# Design review: a nanobody against Arabidopsis MIRO3

The target was mitochondrial Rho GTPase 3 (MIRO3) from Arabidopsis thaliana.

Target sequence: RKVVQCFVFGPKNAGKSALLNQFIGRSYDDDSNNNNGSTDEHYAVNMVKEPGVISDTDKTLVLKEVRIKDDGFMLSKEALAACDVAIFIYDSSDEYSWNRAVDMLAEVATIAKDSGYVFPCLMVAAKTDLDPFPVAIQESTRVTQDIGIDAPIPISSKLGDVSNLFRKILTAAEN

Starting nanobody, numbered sequentially along the chain: QLQLQESGPGLVKPSETLSLTCTVSGGSISSGSYYWGWIRQPPGKGLEWIGHIWYSGRTYYNPSLKSRVTISVDTSKNQFSLKLSSVTAADTAVYYCAREVIFNDYFDYRGQGTLVTVSS

Modelled complex:
């Protein structure tokens, strides 16, 4: 598989747009083109390379922030057909952000199960440079163990922290 | 068509509990894709989010109000409710019930609103 479709979920202000910007190094500016198409989706596309290796095994990763239209568009079974990996981003300093992300994961998993789709789900703890909310580690450990997924992947505003996430997304998509 | 209708007393005495019910018709409250929430608008001020509830019973409350707020859901009656305890004149407002899509901060349906006055 040469193209990986990663759906990005998470509450407002959790860091979804910042992640997409970091993925493409936003100083490269085609965002006027990204703003012309649709108010329903925000996405970023880039190649992900193995360090020190130049080969045709590079993969295209698409991060797609799903937005809901005013006319009652819901996350549909048809929309999920394109999903290879879903990630759920939360602000690690904000318990409300965490609880919203958990609710989103639960609903996406329900829709996927009802539709017969199987794709990995990853939790992403954003803003790890801030103090975590009380009981954050206890809650995230309990919830991820209960639903059978890996512990949340930490990221911060530092650019290096996000490269590990992109590699983990590609690895999850292959399994 | 989905409709939300607030009901409850329009006048509440200070220190008592404000209690409102939202009746949902034309759709089911049991969907996991939505939160069911309460917002209010005090006279001459902007909208203030009070809180919302997921069909499972999980609640989320505005931190400034959370010690006084209870939101509950009754799926058998297709209703959800608000209780706000220890009210003062500052709680006088138009109260709206609303449906919020869980994947964003967007209320796609709102009731007409009901004025609740806190007065001796």
């Amino acid at each position: 598989r040469k193209v990986v479709q990663c759906f990005v979920f998470g509450p407002k202000n959790a860091g979804k747009s910042a992640l997409l910007n970091q993925f493409i190094g936003r100083s490269y500016d085609d965002d006027s083109n990204n703003n012309n198409g649709s108010t329903d989706e925000h996405y970023a596309v880039n190649m992900v390379k193995e360090p020190g290796v130049i080969s045709d095994t590079d993969k295209t990763l698409v991060l797609k922030e799903v937005r809901i239209k005013d006319d009652g568009f819901m996350l549909s079974k048809e929309a999920l057909a394109a999903c290879d990996v879903a990630i759920f981003i939360y602000d690690s300093s904000d318990e409300y952000s965490w609880n919203r992300a958990v609710d989103m994961l639960a609903e996406v998993a329900t829709i996927a199960k009802d539709s017969g789709y199987v794709f990995p789900c990853l939790m992403v703890a954003a803003k790890t440079d801030l103090d975590p909310f009380p009981v954050a580690i206890q809650e995230s450990t309990r919830v991820t163990q209960d639903i059978g997924i890996d512990a949340p992947i930490p990221i911060s505003s530092k650019l290096g922290d996000v490269s590990n996430l992109f590699r983990k997304i590609l690895t999850a998509a292959e399994n | 068509q989905l409709q939300l209708q607030e009901s409850g007393p329009g006048l509440v005495k200070p220190s008592e509990t404000l209690s409102l019910t939202c009746t949902v018709s034309g759709g089911s409250i049991s969907s996991g894709s939505y939160y069911w929430g309460w917002i209010r608008q005090p006279p001459g001020k902007g909208l203030e989010w009070i809180g919302h509830i997921w069909y499972s019973g999980r609640t989320y409350y505005n931190p400034s109000l959370k010690s006084r707020v209870t939101i509950s859901v009754d799926t058998s009656k297709n209703q959800f409710s608000l209780k706000l305890s220890s009210v003062t004149a500052a709680d006088t407002a138009v109260y709206y019930c609303a449906r919020e899509v869980i994947f964003n901060d967007y209320f796609d349906y709102r009731g007409q609103g009901t004025l609740v006055t806190v007065s001796s």

All structures and outcomes here are computed predictions, and none was checked by experiment.

## 1. Binder positions 60, 103 and 105

The first mutant changed tyrosine 60 to threonine, phenylalanine 103 to arginine and aspartate 105 to tyrosine. By the model, it was far less likely to bind than the starting design, which remained the incumbent.

Originally, binder Phe103 in CDR3 sat among target Phe9, Ile68, Leu75, Met104, Glu107 and Val108. Binder Tyr60 hydrogen-bonded to target Asp103 and the Asn99 backbone, while binder Asp105 formed a salt bridge with target Arg100. The mutant could not be placed reliably. Putting a charge into a largely hydrophobic pocket was a plausible cause, although any of the mutations could have contributed.

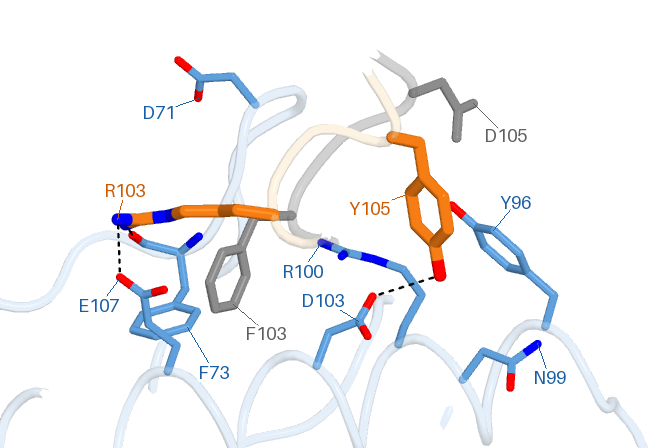
Phenylalanine 103 to arginine and aspartate 105 to tyrosine, with the old binder overlaid on the new pose, old side chains in gray, new ones in orange and target residues including Arg100, Asp103 and Glu107 in blue. In every panel, a dashed line is a polar contact in that particular model; some don't hold up in repeat predictions, and the text doesn't count them.

## 2. Binder positions 35, 104 and 106

Changing tyrosine 35 to arginine, asparagine 104 to leucine and tyrosine 106 to asparagine was predicted to impair binding severely, and the incumbent stood.

Binder Tyr35 had rested against target Arg100 and Asp103 and hydrogen-bonded to both. Binder Asn104 and Tyr106 had touched target Ile68 and Asp70, respectively. No dependable pose emerged for the mutant. An arginine beside target Arg100 may have replaced a well-fitted ring with charge repulsion, but that mutation was not tested alone.

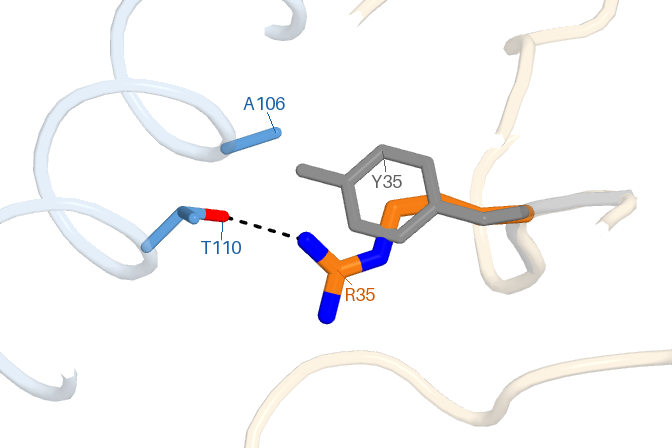
Tyrosine 35 to arginine, with the old binder overlaid on the new pose near target Ala106 and Thr110.

## 3. Binder positions 101, 106 and 109

This mutant combined valine 101 to threonine, tyrosine 106 to tryptophan and tyrosine 109 to serine. The model judged it probably less likely to bind, so it was set aside.

Binder Val101 had packed against target Ile68, whereas Thr101 only grazed that residue and target Arg100. Binder Trp106 gave up the tyrosine's contact with target Asp70 and scarcely reached Ile68. Binder Tyr34 and Tyr60 also lost packing against target Met74 and Asp103, respectively, suggesting a generally looser fit. Neither residue at binder position 109 had a lasting contact.

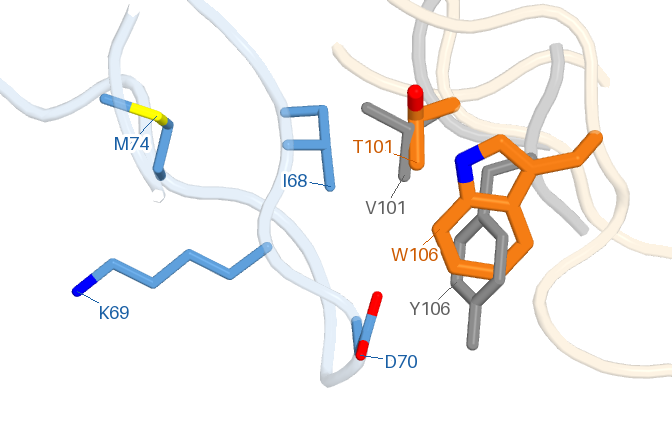
Valine 101 to threonine and tyrosine 106 to tryptophan, beside target Ile68, Lys69, Asp70 and Met74.

## 4. Binder positions 37, 67, 101 and 104

The mutations were glycine 37 to serine, serine 67 to asparagine, valine 101 to threonine and asparagine 104 to aspartate. Together they were predicted to improve binding, and this mutant became the incumbent.

Binder Thr101 and Asp104 kept their predecessors' packing against target Ile68, and each added a backbone hydrogen bond to target Arg100. Binder His52 gained contact with target Tyr96, although binder Tyr35 lost its hydrogen bond to target Arg100. Binder positions 37 and 67 had no stable contact before or after. The CDR3 backbone may have settled better around the target arginine, but no single mutation could be credited.

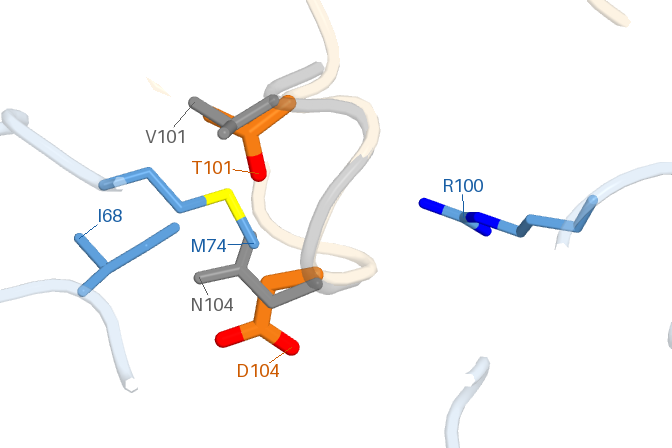
Asparagine 104 to aspartate and valine 101 to threonine, with target Ile68, Met74 and Arg100.

## 5. Binder position 55

The single mutation of tyrosine 55 to histidine left predicted binding essentially unchanged and was not carried forward.

Neither ring engaged the target consistently, which probably explained the tolerance. Contacts shifted elsewhere with no net benefit: binder Asp104 gained a salt bridge to target Lys12, for example, while binder Thr101 lost its packing against target Ile68.

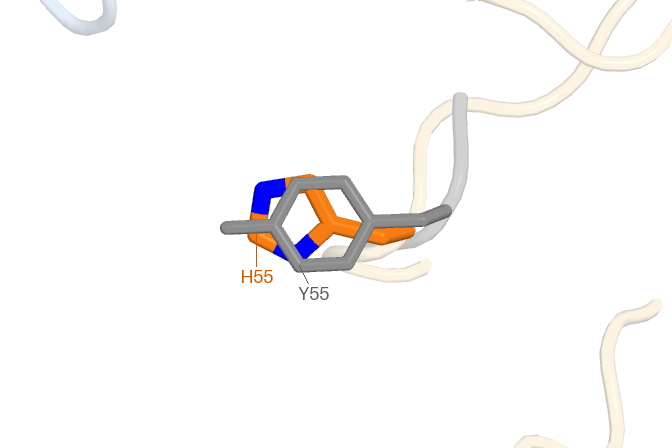
Tyrosine 55 to histidine, with no target residue near enough to be drawn.

## 6. Binder position 101

Mutating threonine 101 to arginine made the nanobody more likely to bind, by the model, and gave a new incumbent.

Where the threonine had leaned on target Ile68, binder Arg101 hydrogen-bonded to that residue's backbone and lay against target Met74. Its own backbone bond to target Arg100 persisted, although the one from binder Asp104 disappeared. Binder Ile102 also gained packing against target Met104. Here the gain belonged to one mutation. Arginine's reach and hydrogen-bond donors plausibly suited this target loop, and the loop's Asp70 and Asp71 may have favored a positive charge.

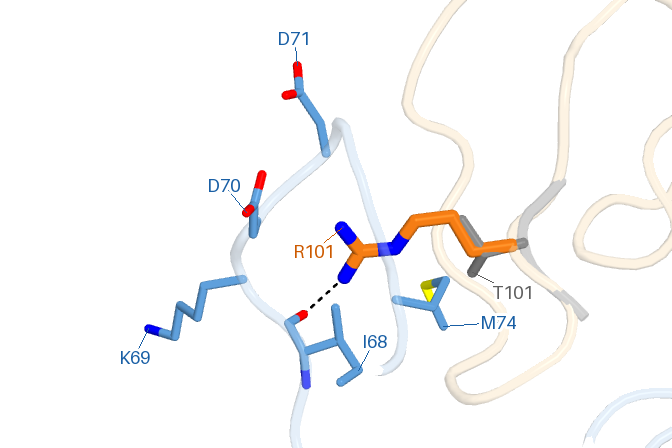
Threonine 101 to arginine, beside target Ile68, Asp70, Asp71 and Met74.

## 7. Binder positions 101, 106 and 109

Next came arginine 101 to threonine, tyrosine 106 to alanine and tyrosine 109 to isoleucine. The combination was predicted to impair binding and was dropped.

Binder Thr101 returned to packing against target Ile68, without the arginine's hydrogen bond there or its contact with target Met74. Binder positions 106 and 109 had no persistent contacts in either design. Reversing the previous gain was the simplest explanation, though removing the tyrosines may have added to the loss.

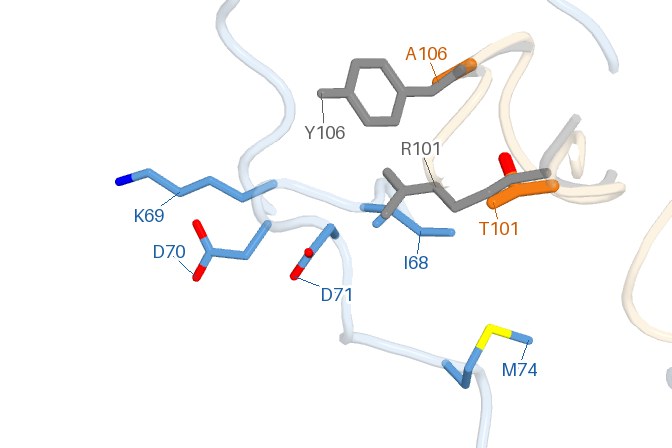
Arginine 101 to threonine and tyrosine 106 to alanine, near target Ile68, Asp70, Asp71 and Met74.

## 8. Binder positions 104, 105 and 109

With aspartate 104 to leucine, aspartate 105 to glutamate and tyrosine 109 to serine, the mutant was less likely to bind, by the model. The incumbent was retained.

The contacts did not explain this. Binder Leu104 packed against target Ile68, which the aspartate had only brushed. Binder Glu105 kept the salt bridge to target Arg100 and added packing on target Pro11 and hydrogen bonding with Lys12. Binder position 109 still made no regular contact, so any cost there was presumably indirect.

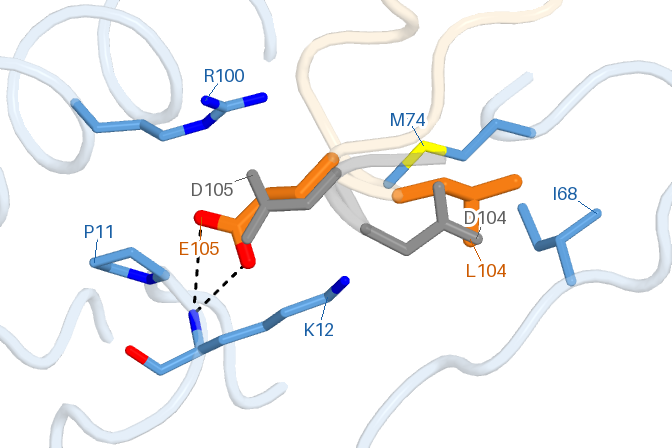
Aspartate 105 to glutamate and aspartate 104 to leucine, with target Pro11, Lys12, Ile68 and Arg100.

## 9. Binder positions 33, 35 and 101

This mutant carried serine 33 to lysine, tyrosine 35 to glutamine and arginine 101 to glutamate. Predicted binding was greatly impaired, and none of the mutations was kept.

In the incumbent, binder Ser33 hydrogen-bonded to target Glu107, binder Tyr35 to target Asp103, and binder Arg101 to the target Ile68 backbone. The model found no trustworthy arrangement once all were replaced. Losing the tyrosine ring and bringing a negative charge toward an acidic target loop were both plausible penalties.

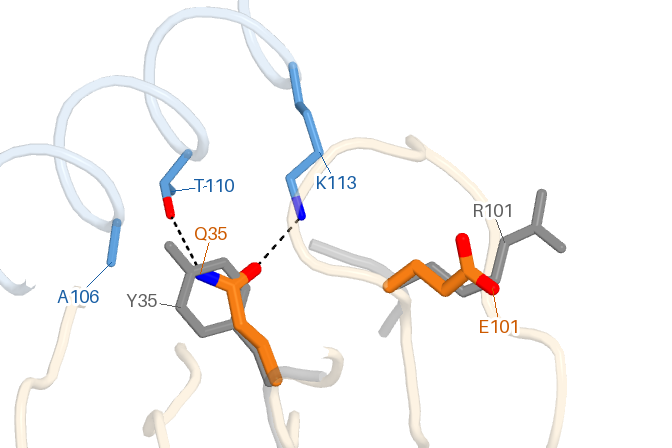
Arginine 101 to glutamate and tyrosine 35 to glutamine, with the old binder overlaid on the new pose near target Ala106, Thr110 and Lys113.

## 10. Binder positions 102 and 105

Pairing isoleucine 102 to methionine with aspartate 105 to glutamate was predicted to improve binding. Both mutations passed into the new incumbent.

Binder Met102 preserved the backbone bond to target Arg100 and the packing against target Asp103 and Met104, and it also reached Glu107. Binder Glu105 lay against target Pro11, Lys12 and Arg100 and hydrogen-bonded to the Lys12 backbone, though the aspartate's salt bridge was gone. Longer, flexible side chains may have covered this surface better. Neither mutation was isolated, and Glu105 had also appeared in mutant 8, so it did not guarantee a gain.

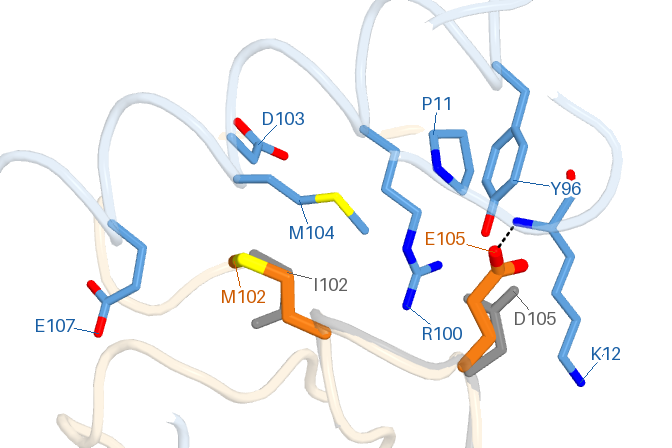
Isoleucine 102 to methionine and aspartate 105 to glutamate, with target Pro11, Lys12, Arg100, Met104 and Glu107.

## 11. Binder positions 102, 104 and 109

Methionine 102 to isoleucine, aspartate 104 to glutamate and tyrosine 109 to proline made binding far less likely, by the model. The incumbent held.

Binder Ile102 lost the methionine's contact with target Glu107. Binder Glu104 packed against target Met74 and bonded to its backbone, whereas the aspartate had only skimmed target Lys12 and Ile68. These modest shifts hardly accounted for so large a loss. Binder Pro109, like the tyrosine, made no sustained contact, but its restricted backbone might have distorted the base of CDR3.

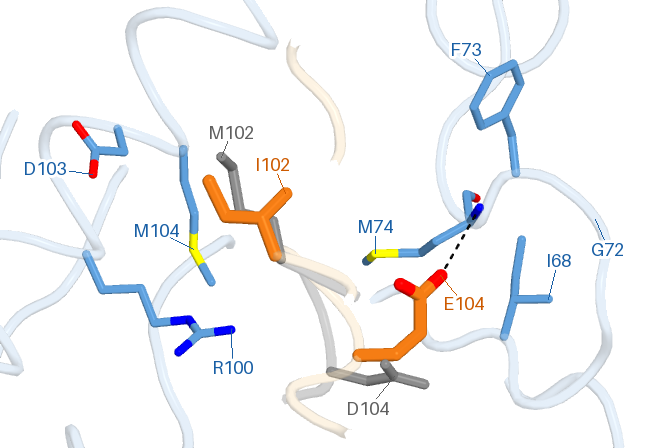
Methionine 102 to isoleucine and aspartate 104 to glutamate, near target Ile68, Met74, Arg100 and Met104.

## 12. Binder positions 33 and 103

Changing serine 33 to tyrosine and phenylalanine 103 to tryptophan was predicted to impair binding sharply, leaving the incumbent in place.

Binder Tyr33 exchanged the serine's hydrogen bond to target Glu107 for contact with target Met74 and a bond to the Leu75 backbone. Binder Trp103 stayed in the hydrophobic pocket but touched target Ile68 instead of Leu75. The larger ring may have fitted poorly, or the serine's bond may have mattered; this pair could not separate the two.

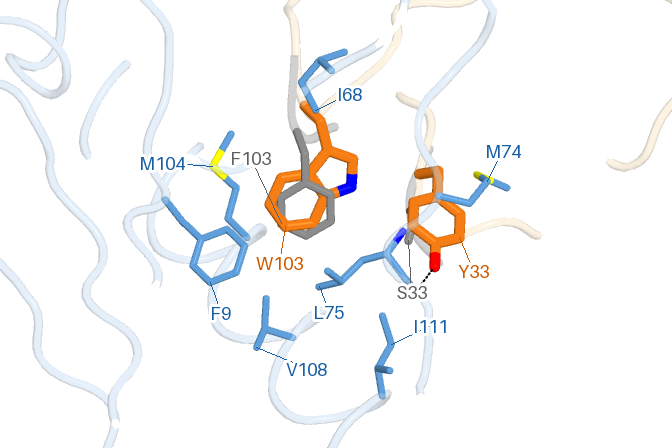
Phenylalanine 103 to tryptophan and serine 33 to tyrosine, with target Phe9, Ile68, Met74, Leu75, Met104 and Val108.

## 13. Binder positions 34, 58 and 101

The mutations were tyrosine 34 to tryptophan, arginine 58 to tyrosine and arginine 101 to leucine. By the model, this mutant was less likely to bind, and it was not adopted.

Binder Arg58 had formed a salt bridge with target Asp103 and hydrogen bonds with Asn99. Binder Arg101 by then held only its backbone bond to target Arg100, and binder Tyr34 had no firm contact. The mutant docked differently, with binder Trp34 on target Asp146, binder Tyr58 on target Glu107 and Thr110, and the binder Leu101 backbone bonded to target Lys113. Removing the arginines may have weakened the attraction to the original, acidic site.

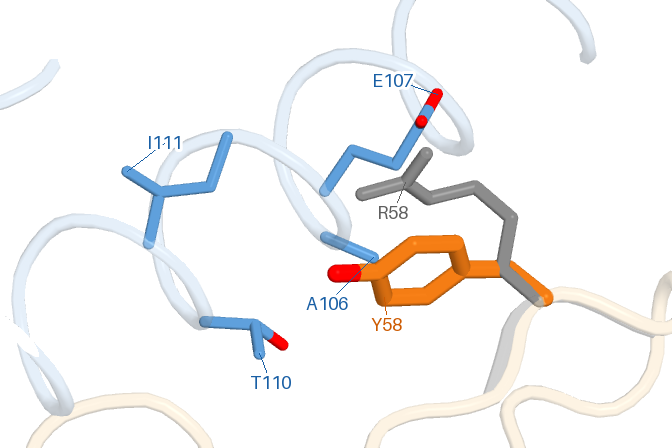
Arginine 58 to tyrosine, with the old binder overlaid on the new pose near target Ala106, Glu107, Thr110 and Ile111.

## 14. Binder positions 102, 104 and 109

This mutant joined methionine 102 to isoleucine with aspartate 104 to methionine and tyrosine 109 to serine. A large impairment of binding was predicted, so the incumbent stayed.

Binder Ile102 again fell short of target Glu107, while binder Met104 made fuller contact with target Ile68 than the aspartate had. Binder Glu105 even gained a salt bridge to target Arg100, so the contacts left the size of the loss unexplained. Binder Ser109 did not engage the target, but removing the tyrosine may have deprived CDR3 of internal support.

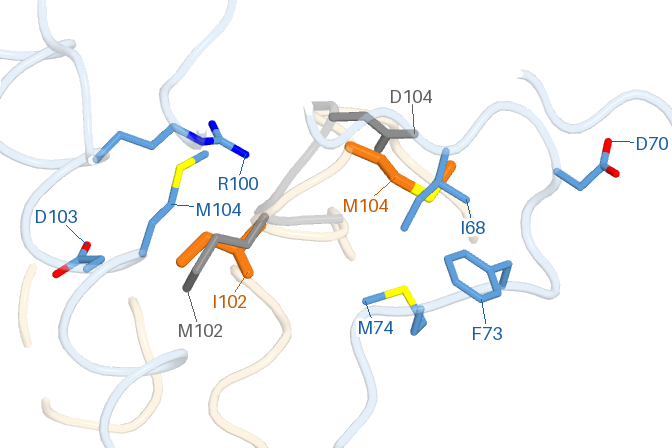
Methionine 102 to isoleucine and aspartate 104 to methionine, with target Ile68, Met74, Arg100, Asp103 and Met104.

## The final design

Mutant 10 was the best overall and, by the model, far more likely to bind than the starting nanobody. Its net mutations were glycine 37 to serine, serine 67 to asparagine, valine 101 to arginine, isoleucine 102 to methionine, asparagine 104 to aspartate and aspartate 105 to glutamate.

Final sequence: QLQLQESGPGLVKPSETLSLTCTVSGGSISSGSYYWSWIRQPPGKGLEWIGHIWYSGRTYYNPSLKNRVTISVDTSKNQFSLKLSSVTAADTAVYYCARERMFDEYFDYRGQGTLVTVSS

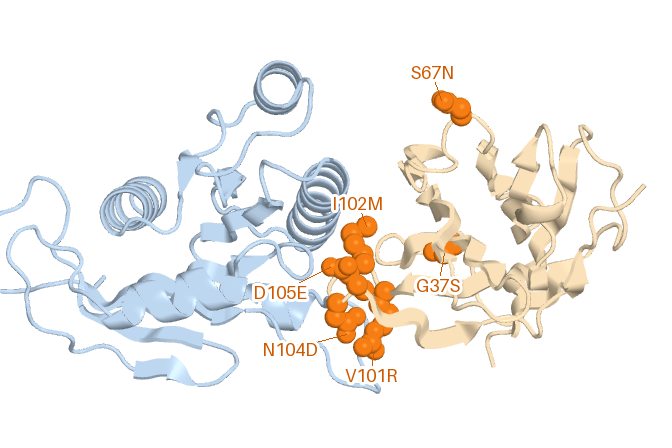
The whole final complex, with the target in pale blue, the binder in pale orange and side chains that differ from the start as orange spheres.

## What MIRO3 wants from a binder

The confidently predicted final interface centered on the target helix from Glu95 to Ile111. In binder CDR3, the predictions favored Phe103 in the pocket lined by target Phe9, Leu75, Met104 and Val108. Target Arg100 was held by a salt bridge from binder Glu100 and by the backbone of binder residues 101 and 102. Arginine at binder position 101 was the only individually demonstrated predicted gain, although its side-chain contacts did not persist in the final model. Flexible Met102 and acidic Glu105 were favored as a pair, extending the binder toward target Glu107 and Pro11.

Outside CDR3, the favored designs kept a small hydroxyl at binder Ser33 for target Glu107, and binder Tyr35 and positively charged Arg58 for target Asp103. The aromatic rings of binder Trp49, Trp54 and Tyr60 covered more of the helix. These preferences rested on contacts and, where tested, combined mutations.

The predictions disfavored combinations that put charge or extra bulk at binder position 103, removed those polar anchors, or replaced binder Arg101, Met102 or Asp104. Every mutant lacking binder Tyr109 also fared worse or probably worse, so keeping it appeared prudent, although it was never changed alone. Added contacts by themselves were a poor guide to predicted binding.